Side-chain replacements in a nanobody against a Halovenus tetratricopeptide repeat-containing protein

Starting nanobody, the binder: EVQLVESGGGLVQAGGSLRLSCAASGSISSISTMGWYRQAPGKQRVVVASISSSGSTAYSNSVKGRFTISRDNAKNTVYLQMNSLKPEDTAVYYCWLDLRLLIDYWGQGTQVTVSS

Target, a tetratricopeptide repeat-containing protein from Halovenus, possibly a single domain of it: MSHDSPPDVTAVLGQLLSAGQQAAEDGDTETALSTVESAERVISNKVPNEHERKRLLHGCQRVRAHLGPDGTGDGAVAAEYLAAMERQVGEE

Backbone model:
Amino acid sequence: MSHDSPPDVTAVLGQLLSAGQQAAEDGDTETALSTVESAERVISNKVPNEHERKRLLHGCQRVRAHLGPDGTGDGAVAAEYLAAMERQVGEE
Amino acid sequence: EVQLVESGGGLVQAGGSLRLSCAASGSISSISTMGWYRQAPGKQRVVVASISSSGSTAYSNSVKGRFTISRDNAKNTVYLQMNSLKPEDTAVYYCWLDLRLLIDYWGQGTQVTVSS
């Protein structure tokens, strides 16, 4: 309850994570990475709960590791991380 | 907690093969993603290959076609078959997994050295 993100932050993150998931599924790694960068800024600046913030940033790190320059270029695993992050934001 | 047991590293001639294994045990009710990172001397640790619980795979471009990741869900074990090894594959290889997708565990790392 007291550790929940504000509703407007939850809505923005949900939207970004959903868009990132779609981009990763479509093989658009550039868009997926740009979307994750936006999500990271929102998470770092606006998510007050330390545990939630750490989990979401971990997910972002995994997506970057997979889709970044030294990564895989295949969005399937990254999309699964983004979907899990969206569930955490929306449901918990 | 979760324990990772790695095996299979070593020294091999260029063109050779190795198979890495990593078994997860302990409180493992919902492993989501497993895989391998590597760290070459003087470089950052980067993803080599990963496999999700649904069987989705990802490979770095430098290993596609040469390395194969597979997973035995009954044993909670991930394998990396490494064929056509090159000196640039020389690195410490780290097994990793995420429990419930967002919690990670790492192995101690195993050295792979490919000589020309």
């Amino acid at each position: 309850m007291s550790h929940d993100s504000p509703p407007d932050v939850t809505a923005v993150l949900g939207q970004l994570l959903s868009a990132g998931q779609q981009a990763a599924e479509d093989g658009d790694t550039e868009t997926a990475l740009s979307t994750v960068e936006s999500a990271e800024r929102v998470i770092s600046n606006k998510v007050p709960n330390e545990h939630e913030r750490k989990r979401l940033l971990h997910g972002c790190q995994r997506v970057r590791a997979h889709l970044g320059p030294d990564g895989t270029g295949d969005g399937a695993v990254a999309a699964e991380y983004l979907a899990a992050m969206e569930r955490q934001v929306g449901e918990e | 907690e979760v324990q990772l047991v790695e095996s299979g590293g070593g020294l091999v001639q260029a063109g050779g093969s190795l198979r890495l294994s990593c078994a997860a045990s302990g409180s493992i009710s919902s492993i989501s993603t497993m895989g391998w990172y590597r760290q070459a001397p003087g470089k950052q640790r980067v993803v080599v290959a990963s496999i999700s619980s649904s069987g989705s795979t990802a490979y770095s471009n430098s290993v596609k076609g040469r390395f194969t990741i597979s997973r035995d869900n009954a044993k909670n074990t991930v394998y990396l078959q490494m064929n056509s090894l090159k000196p640039e594959d020389t690195a410490v290889y780290y097994c990793w997994l995420d429990l419930r997708l967002l919690i990670d565990y790492w192995g101690q790392g195993t050295q792979v050295t490919v000589s020309s």

The starting design lies across target helices and the loop between them. Its CDR3 meets the target's Arg55, His58, Arg62, Tyr81, Ala84 and Gln88, its CDR2 reaches His66, Val77 and Glu80, and framework residues help cover the loop around Thr72. All structures and binding effects here come from prediction, not from measurement. Numbering is sequential along each chain, with no antibody scheme. Replacements are always in the binder, and each candidate is built on and compared with the working design, the best so far.

Candidate 1. L101P replaces a CDR3 leucine that rests against the target's Tyr81 and Ala84. Placed in the working design, it shifts predicted binding unfavorably, and no reliable pose emerges. Proline has less reach and restricts the backbone, either of which could disturb this contact.

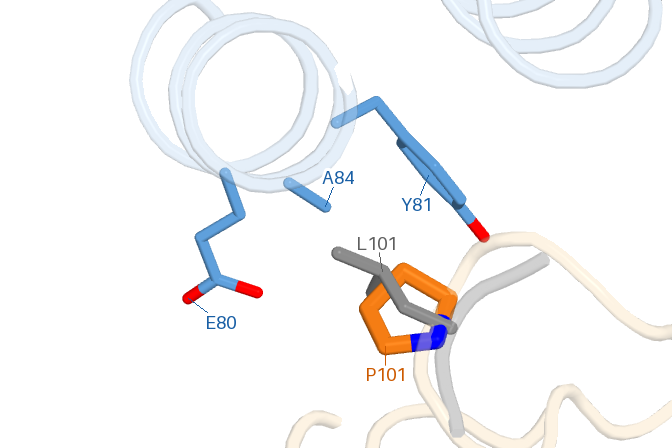
L101P near target Glu80, Tyr81 and Ala84, with the old side chain gray, the new one orange and target residues blue. Only one of the repeated predictions is pictured each time, with dashes for its possible hydrogen bonds; a bond that most other predictions lack is treated as absent in the text.

Candidate 2. W96Q/D98E/D104E alters CDR3. Trp96 lies against the target's Arg62, His66 and Tyr81. Asp98 hydrogen-bonds to target His58 and Tyr81, Asp104 touches His58, and both aspartates form salt bridges with Arg62. With these replacements in place, predicted binding is much weaker, and the pose is uncertain. The charges are preserved, so the lost ring or the longer acids may be responsible.

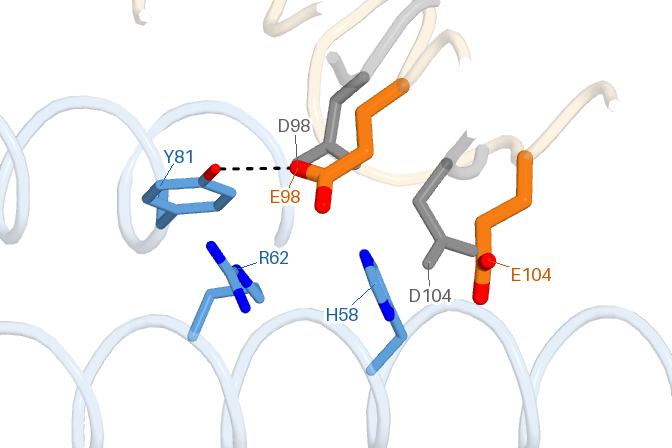
D98E and D104E with target His58, Arg62 and Tyr81.

Candidate 3. S52D/S56L/W96M replaces CDR2 serines that hydrogen-bond to the target's Glu80, along with Trp96. It seems from the prediction that this variant binds far less strongly, with no dependable placement. Aspartate could repel Glu80, leucine has no hydroxyl to offer it, and methionine lacks tryptophan's broad face, but these effects cannot be separated.

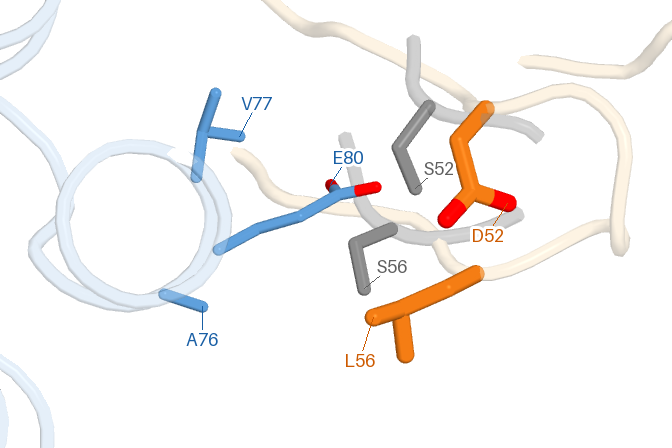
S56L and S52D with target Ala76, Val77 and Glu80.

Candidate 4. Y59G removes a CDR2 ring that only grazes the target's Thr72. In the model, the variant looks like neither a better nor a worse binder. Gly59 stays marginal, while binder Asp98 settles against target His58 and binder Tyr37 leaves target Ala65. The ring apparently adds little to this interface, and the working design is unchanged.

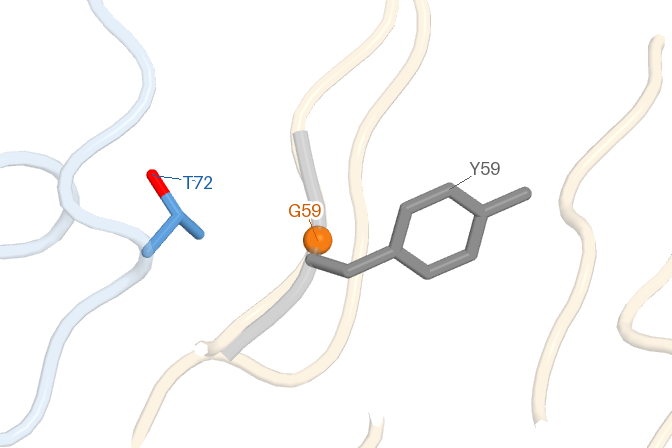
Y59G beside target Thr72.

Candidate 5. T33L/D98S/L102Y changes Thr33 in CDR1, which touches the target's Tyr81, the acidic Asp98, and Leu102, which lies against target Arg55 and Gln88. On evaluation, this binder is predicted to bind much more weakly and has no trustworthy pose. Serine cannot keep the salt bridge to Arg62, though the larger residues at 33 and 102 may also contribute.

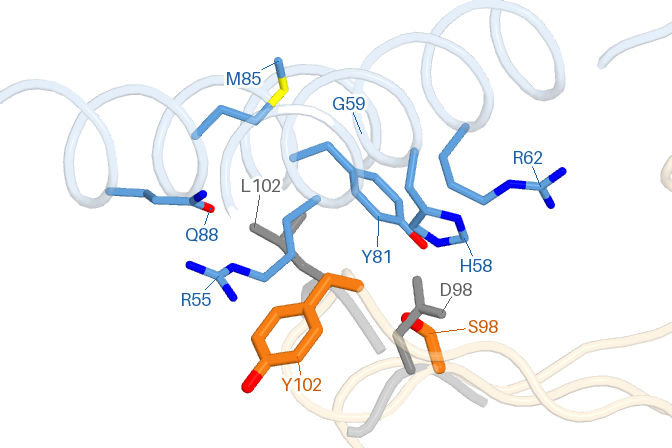
L102Y and D98S with target residues including Arg55, His58, Arg62, Tyr81 and Gln88.

Candidate 6. S50N/W96F/D98S changes Ser50, which sits against the target's His66 and hydrogen-bonds to it, together with Trp96 and Asp98. The set shifts computed binding very unfavorably and leaves the pose unresolved. Keeping an aromatic ring at 96 is not enough in this combination, which again removes an acid facing Arg62.

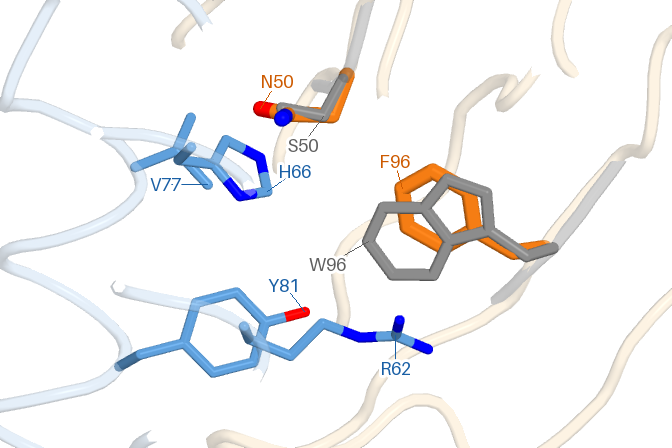
S50N and W96F overlaid on the working design's pose, with target Arg62, His66, Val77 and Tyr81.

Candidate 7. D98I alone replaces the aspartate that links the target's His58, Arg62 and Tyr81. With isoleucine in place, predicted binding is far weaker, and the binder cannot be placed with confidence. This isolates position 98. A hydrocarbon side chain can neither accept hydrogen bonds nor balance the arginine's charge, which probably explains the loss.

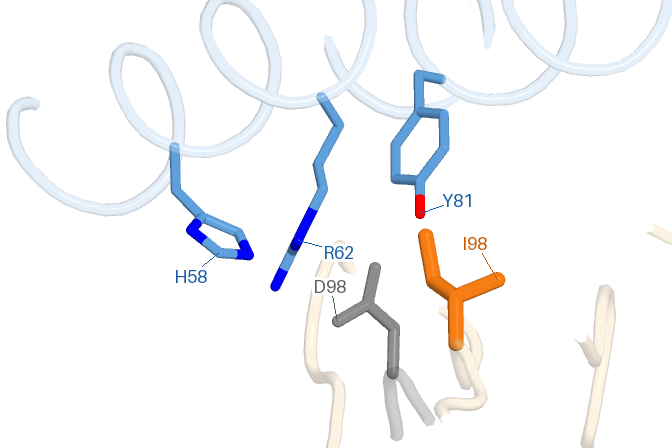
D98I with target His58, Arg62 and Tyr81.

Candidate 8. T57N/L101K/L102D changes Thr57, at the fringe of the target's Asp74 and Val77, and the CDR3 leucines that cover target Tyr81, Ala84, Arg55 and Gln88. It seems that the variant binds much less strongly in the model, which finds no convincing pose. Charging both leucine positions may spoil nonpolar contact, even with an acid potentially near Arg55.

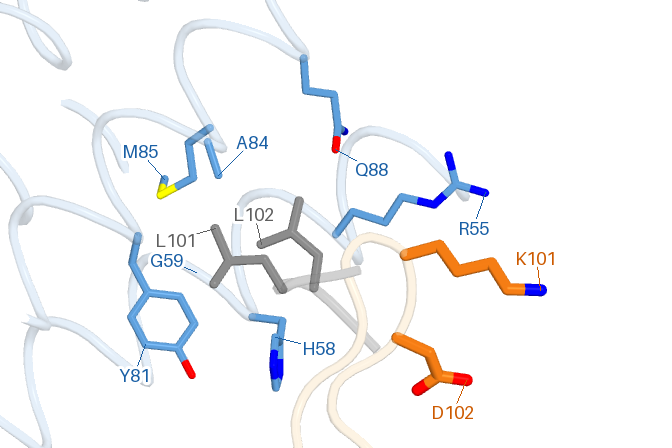
L101K and L102D overlaid on the working design's pose, with target residues including Arg55, Tyr81, Ala84 and Gln88.

Candidate 9. S54T adds a methyl group to a serine that hydrogen-bonds to the target's Glu80. The variant looks about as good a predicted binder as the working design. Thr54 keeps the hydrogen bond, suggesting that the methyl fits but adds nothing useful. Serine stays.

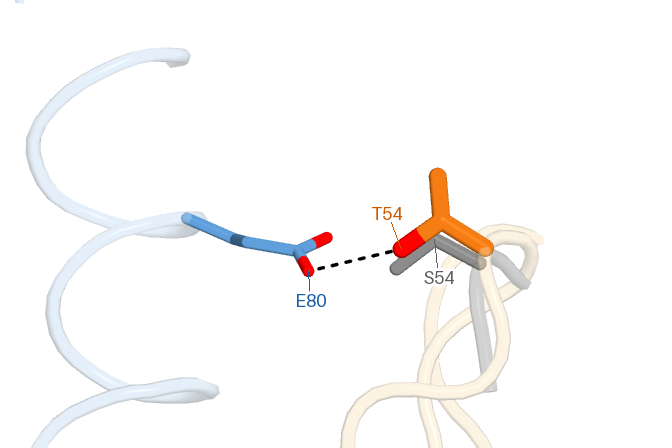
S54T beside target Glu80.

Candidate 10. D104Y replaces the aspartate that touches the target's His58 and pairs with Arg62. Evaluated computationally, this binder binds far more weakly, without a credible pose. Tyrosine removes the negative charge and adds a bulky ring, and either change could disrupt the approach to Arg62.

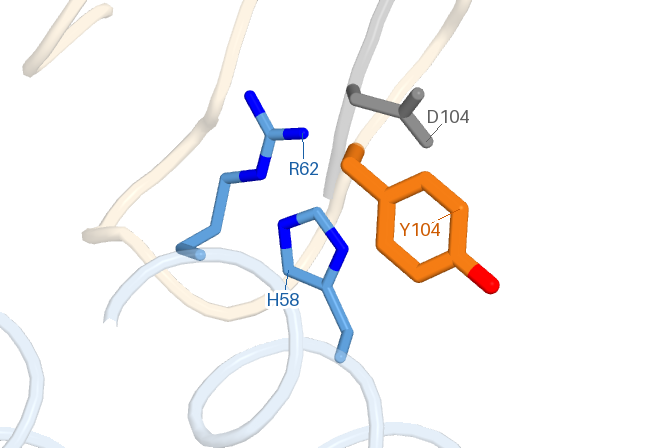
D104Y with target His58 and Arg62.

Candidate 11. A58L enlarges a CDR2 alanine nestled against the target's Thr72 and Val77. In the working design, it shifts predicted binding sharply for the worse, and no pose is well supported. The space beside the target loop is probably too tight for leucine.

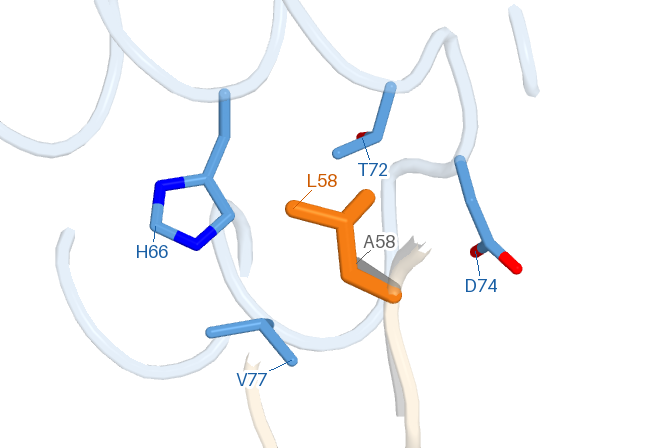
A58L overlaid on the working design's pose, with target His66, Thr72, Asp74 and Val77.

Candidate 12. L102I moves the branch point of the side chain lying against the target's Arg55 and Gln88. With it in place, predicted binding is stronger. Ile102 keeps Arg55 but leaves Gln88. Binder Thr33, Tyr37 and Trp96 also loosen from target Tyr81, Ala65 and His66, respectively, so the contacts do not explain the gain. This becomes the working design.

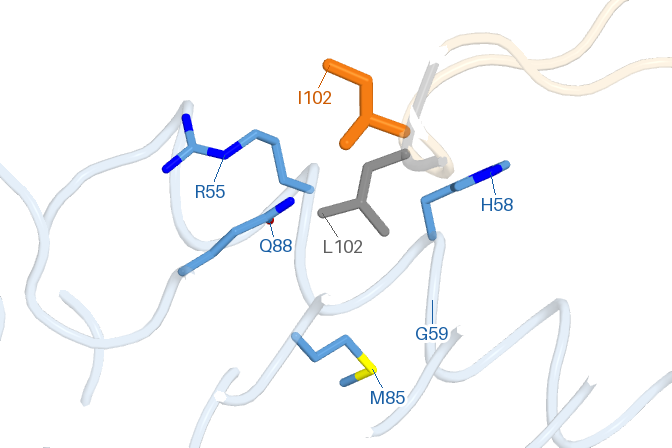
L102I with target residues including Arg55, His58 and Gln88.

Candidate 13. A58T puts a branched, polar residue in place of the alanine against the target's Thr72 and Val77. It seems that this variant binds less strongly, going by the prediction. Thr58 keeps those neighbors and adds target Asp74, but binder Ser50 no longer lies snugly against target His66. As with leucine, extra bulk may push CDR2 out of position.

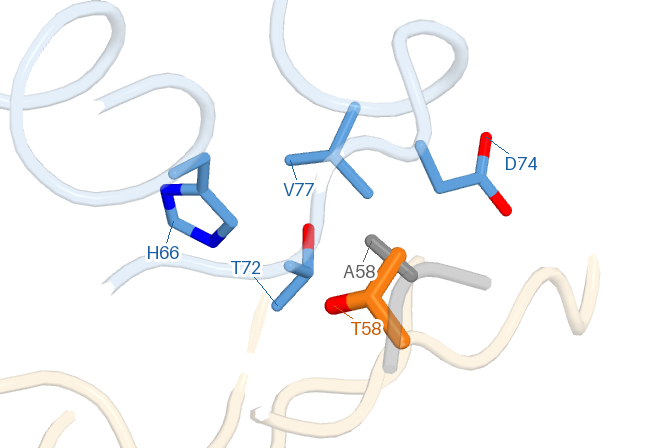
A58T with target His66, Thr72, Asp74 and Val77.

Candidate 14. T33I replaces a threonine that now only brushes the target's Val77 and Tyr81. The modelled variant looks like neither a better nor a worse binder. Ile33 meets Tyr81 and binder Leu101 reaches target Glu80, but binder Ser50 loses its hold on His66 and Ser52 its hydrogen bond to Glu80. The gains and losses may cancel, and threonine is retained.

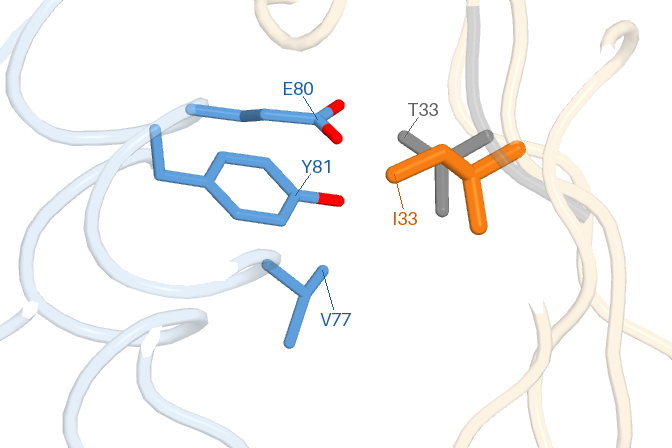
T33I with target Val77, Glu80 and Tyr81.

Candidate 15. T57Y puts an aromatic ring in place of a CDR2 threonine that skims the target's Asp74, Ala76 and Val77. On evaluation, this binder is predicted to bind much more strongly. Tyr57 remains just as peripheral, although binder Trp96 regains target His66. An indirect effect on how CDR2 sits is possible, but the contacts do not account for so large a gain. The working design now carries Tyr57 and Ile102.

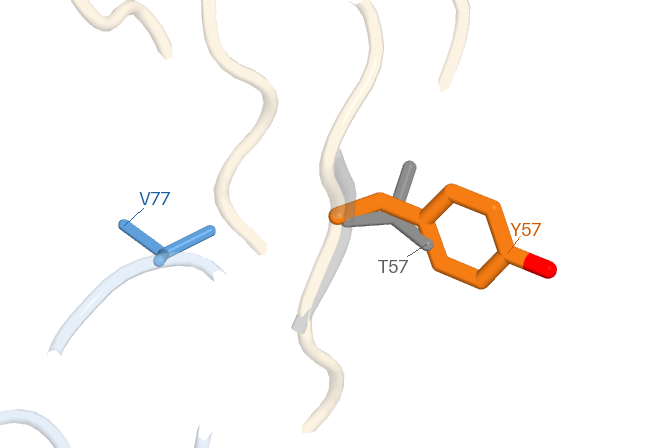
T57Y beside target Val77.

Candidate 16. L101Y/I102T/D104E changes Leu101, against the target's Tyr81 and Ala84, Ile102, against Arg55, and Asp104, which at this stage contacts only His58. Placed in the working design, the set shifts predicted binding favorably. Tyr101 keeps the leucine's partners and hydrogen-bonds to target Glu80, Thr102 stays against Arg55, and Glu104 and Asp98 both form salt bridges with Arg62. Binder Thr33 gains a hydrogen bond to target Tyr81, while Trp96 slips from His66 and Tyr81, and Ala58 from Val77. The added polar pairing plausibly outweighs these losses, though no single replacement can be credited. All three are carried forward.

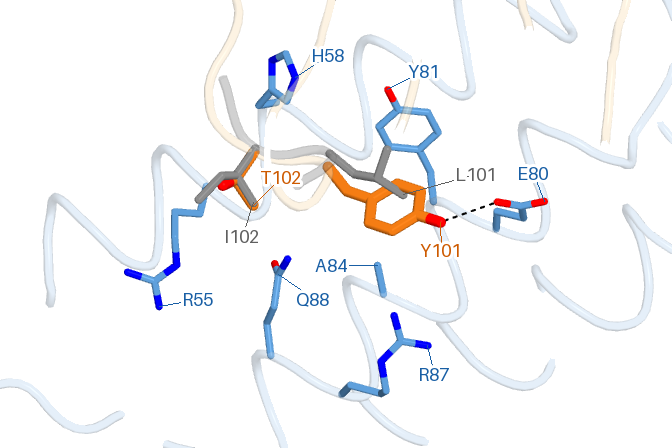
L101Y and I102T with target residues including Arg55, Glu80, Tyr81 and Ala84.

Candidate 17. T33R replaces the threonine now touching and hydrogen-bonded to the target's Tyr81. With arginine in place, computed binding is far weaker. Arg33 forms a salt bridge with target Glu80 and touches Val77, but gives up Tyr81. Binder Val47 moves from target His66 toward Thr72, and Ser50 also loses His66. Since isoleucine was tolerated despite a similar loss at Ser50, arginine's length or charge is the likelier problem.

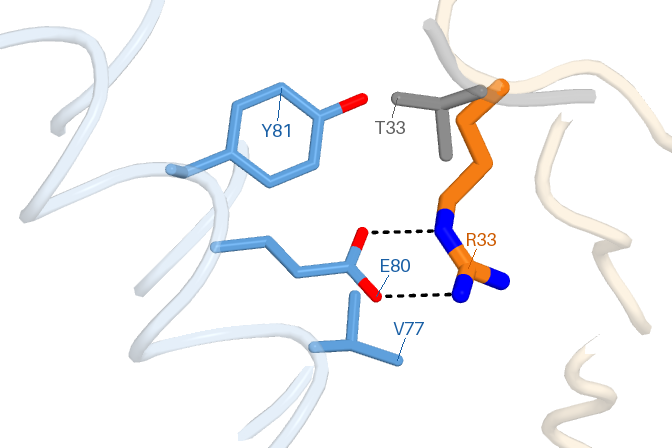
T33R with target Val77, Glu80 and Tyr81.

Candidate 18. Y57K/D98N/Y101I changes the peripheral Tyr57, the Asp98 that links the target's His58, Arg62 and Tyr81, and the Tyr101 that spans target Glu80, Tyr81 and Ala84. It seems that this variant's predicted binding is much weaker, with no reliable pose. Asparagine keeps aspartate's shape without its charge, but the loss of both tyrosines could matter as much.

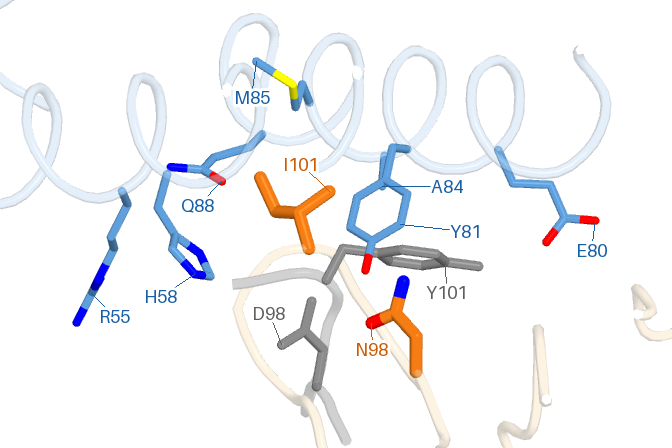
Y101I and D98N with target residues including His58, Glu80, Tyr81 and Ala84.

The best design overall is candidate 16, which differs from the start by T57Y/L101Y/L102T/D104E. It has a confidently modelled interface and is predicted to bind far better than the starting design.

Final sequence: EVQLVESGGGLVQAGGSLRLSCAASGSISSISTMGWYRQAPGKQRVVVASISSSGSYAYSNSVKGRFTISRDNAKNTVYLQMNSLKPEDTAVYYCWLDLRYTIEYWGQGTQVTVSS

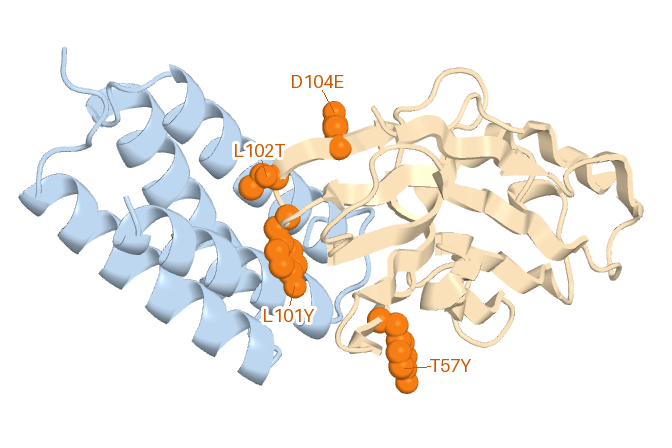
The final complex, with the target pale blue, the binder pale orange and side chains that differ from the start as orange spheres.

For this target, the predictions favor acidic binder residues facing His58 and Arg62: aspartate at 98, and aspartate or glutamate at 104. Around the target's Glu80 they favor hydroxyl groups, supplied by Ser52, serine or threonine at 54, Ser56 and Tyr101, whose ring also covers Tyr81 and Ala84. A compact, branched, uncharged residue suits binder position 102, against target Arg55, and position 33, against target Tyr81. Tyrosine is strongly favored over threonine at 57, for reasons that remain unclear.

Binder Trp96 and Tyr37 at the target's Arg62, Ser50 and Val47 at His66, and Lys64 at the Thr72 backbone complete the main modelled contacts. They are reasonable to keep, though none was varied alone. The predictions argue against anything larger than alanine at 58, proline at 101, arginine at 33, and trading the acids at 98 or 104 for bulky neutral residues. A new salt bridge or an extra contact is not enough if the rest of the binder has to shift to make room for it.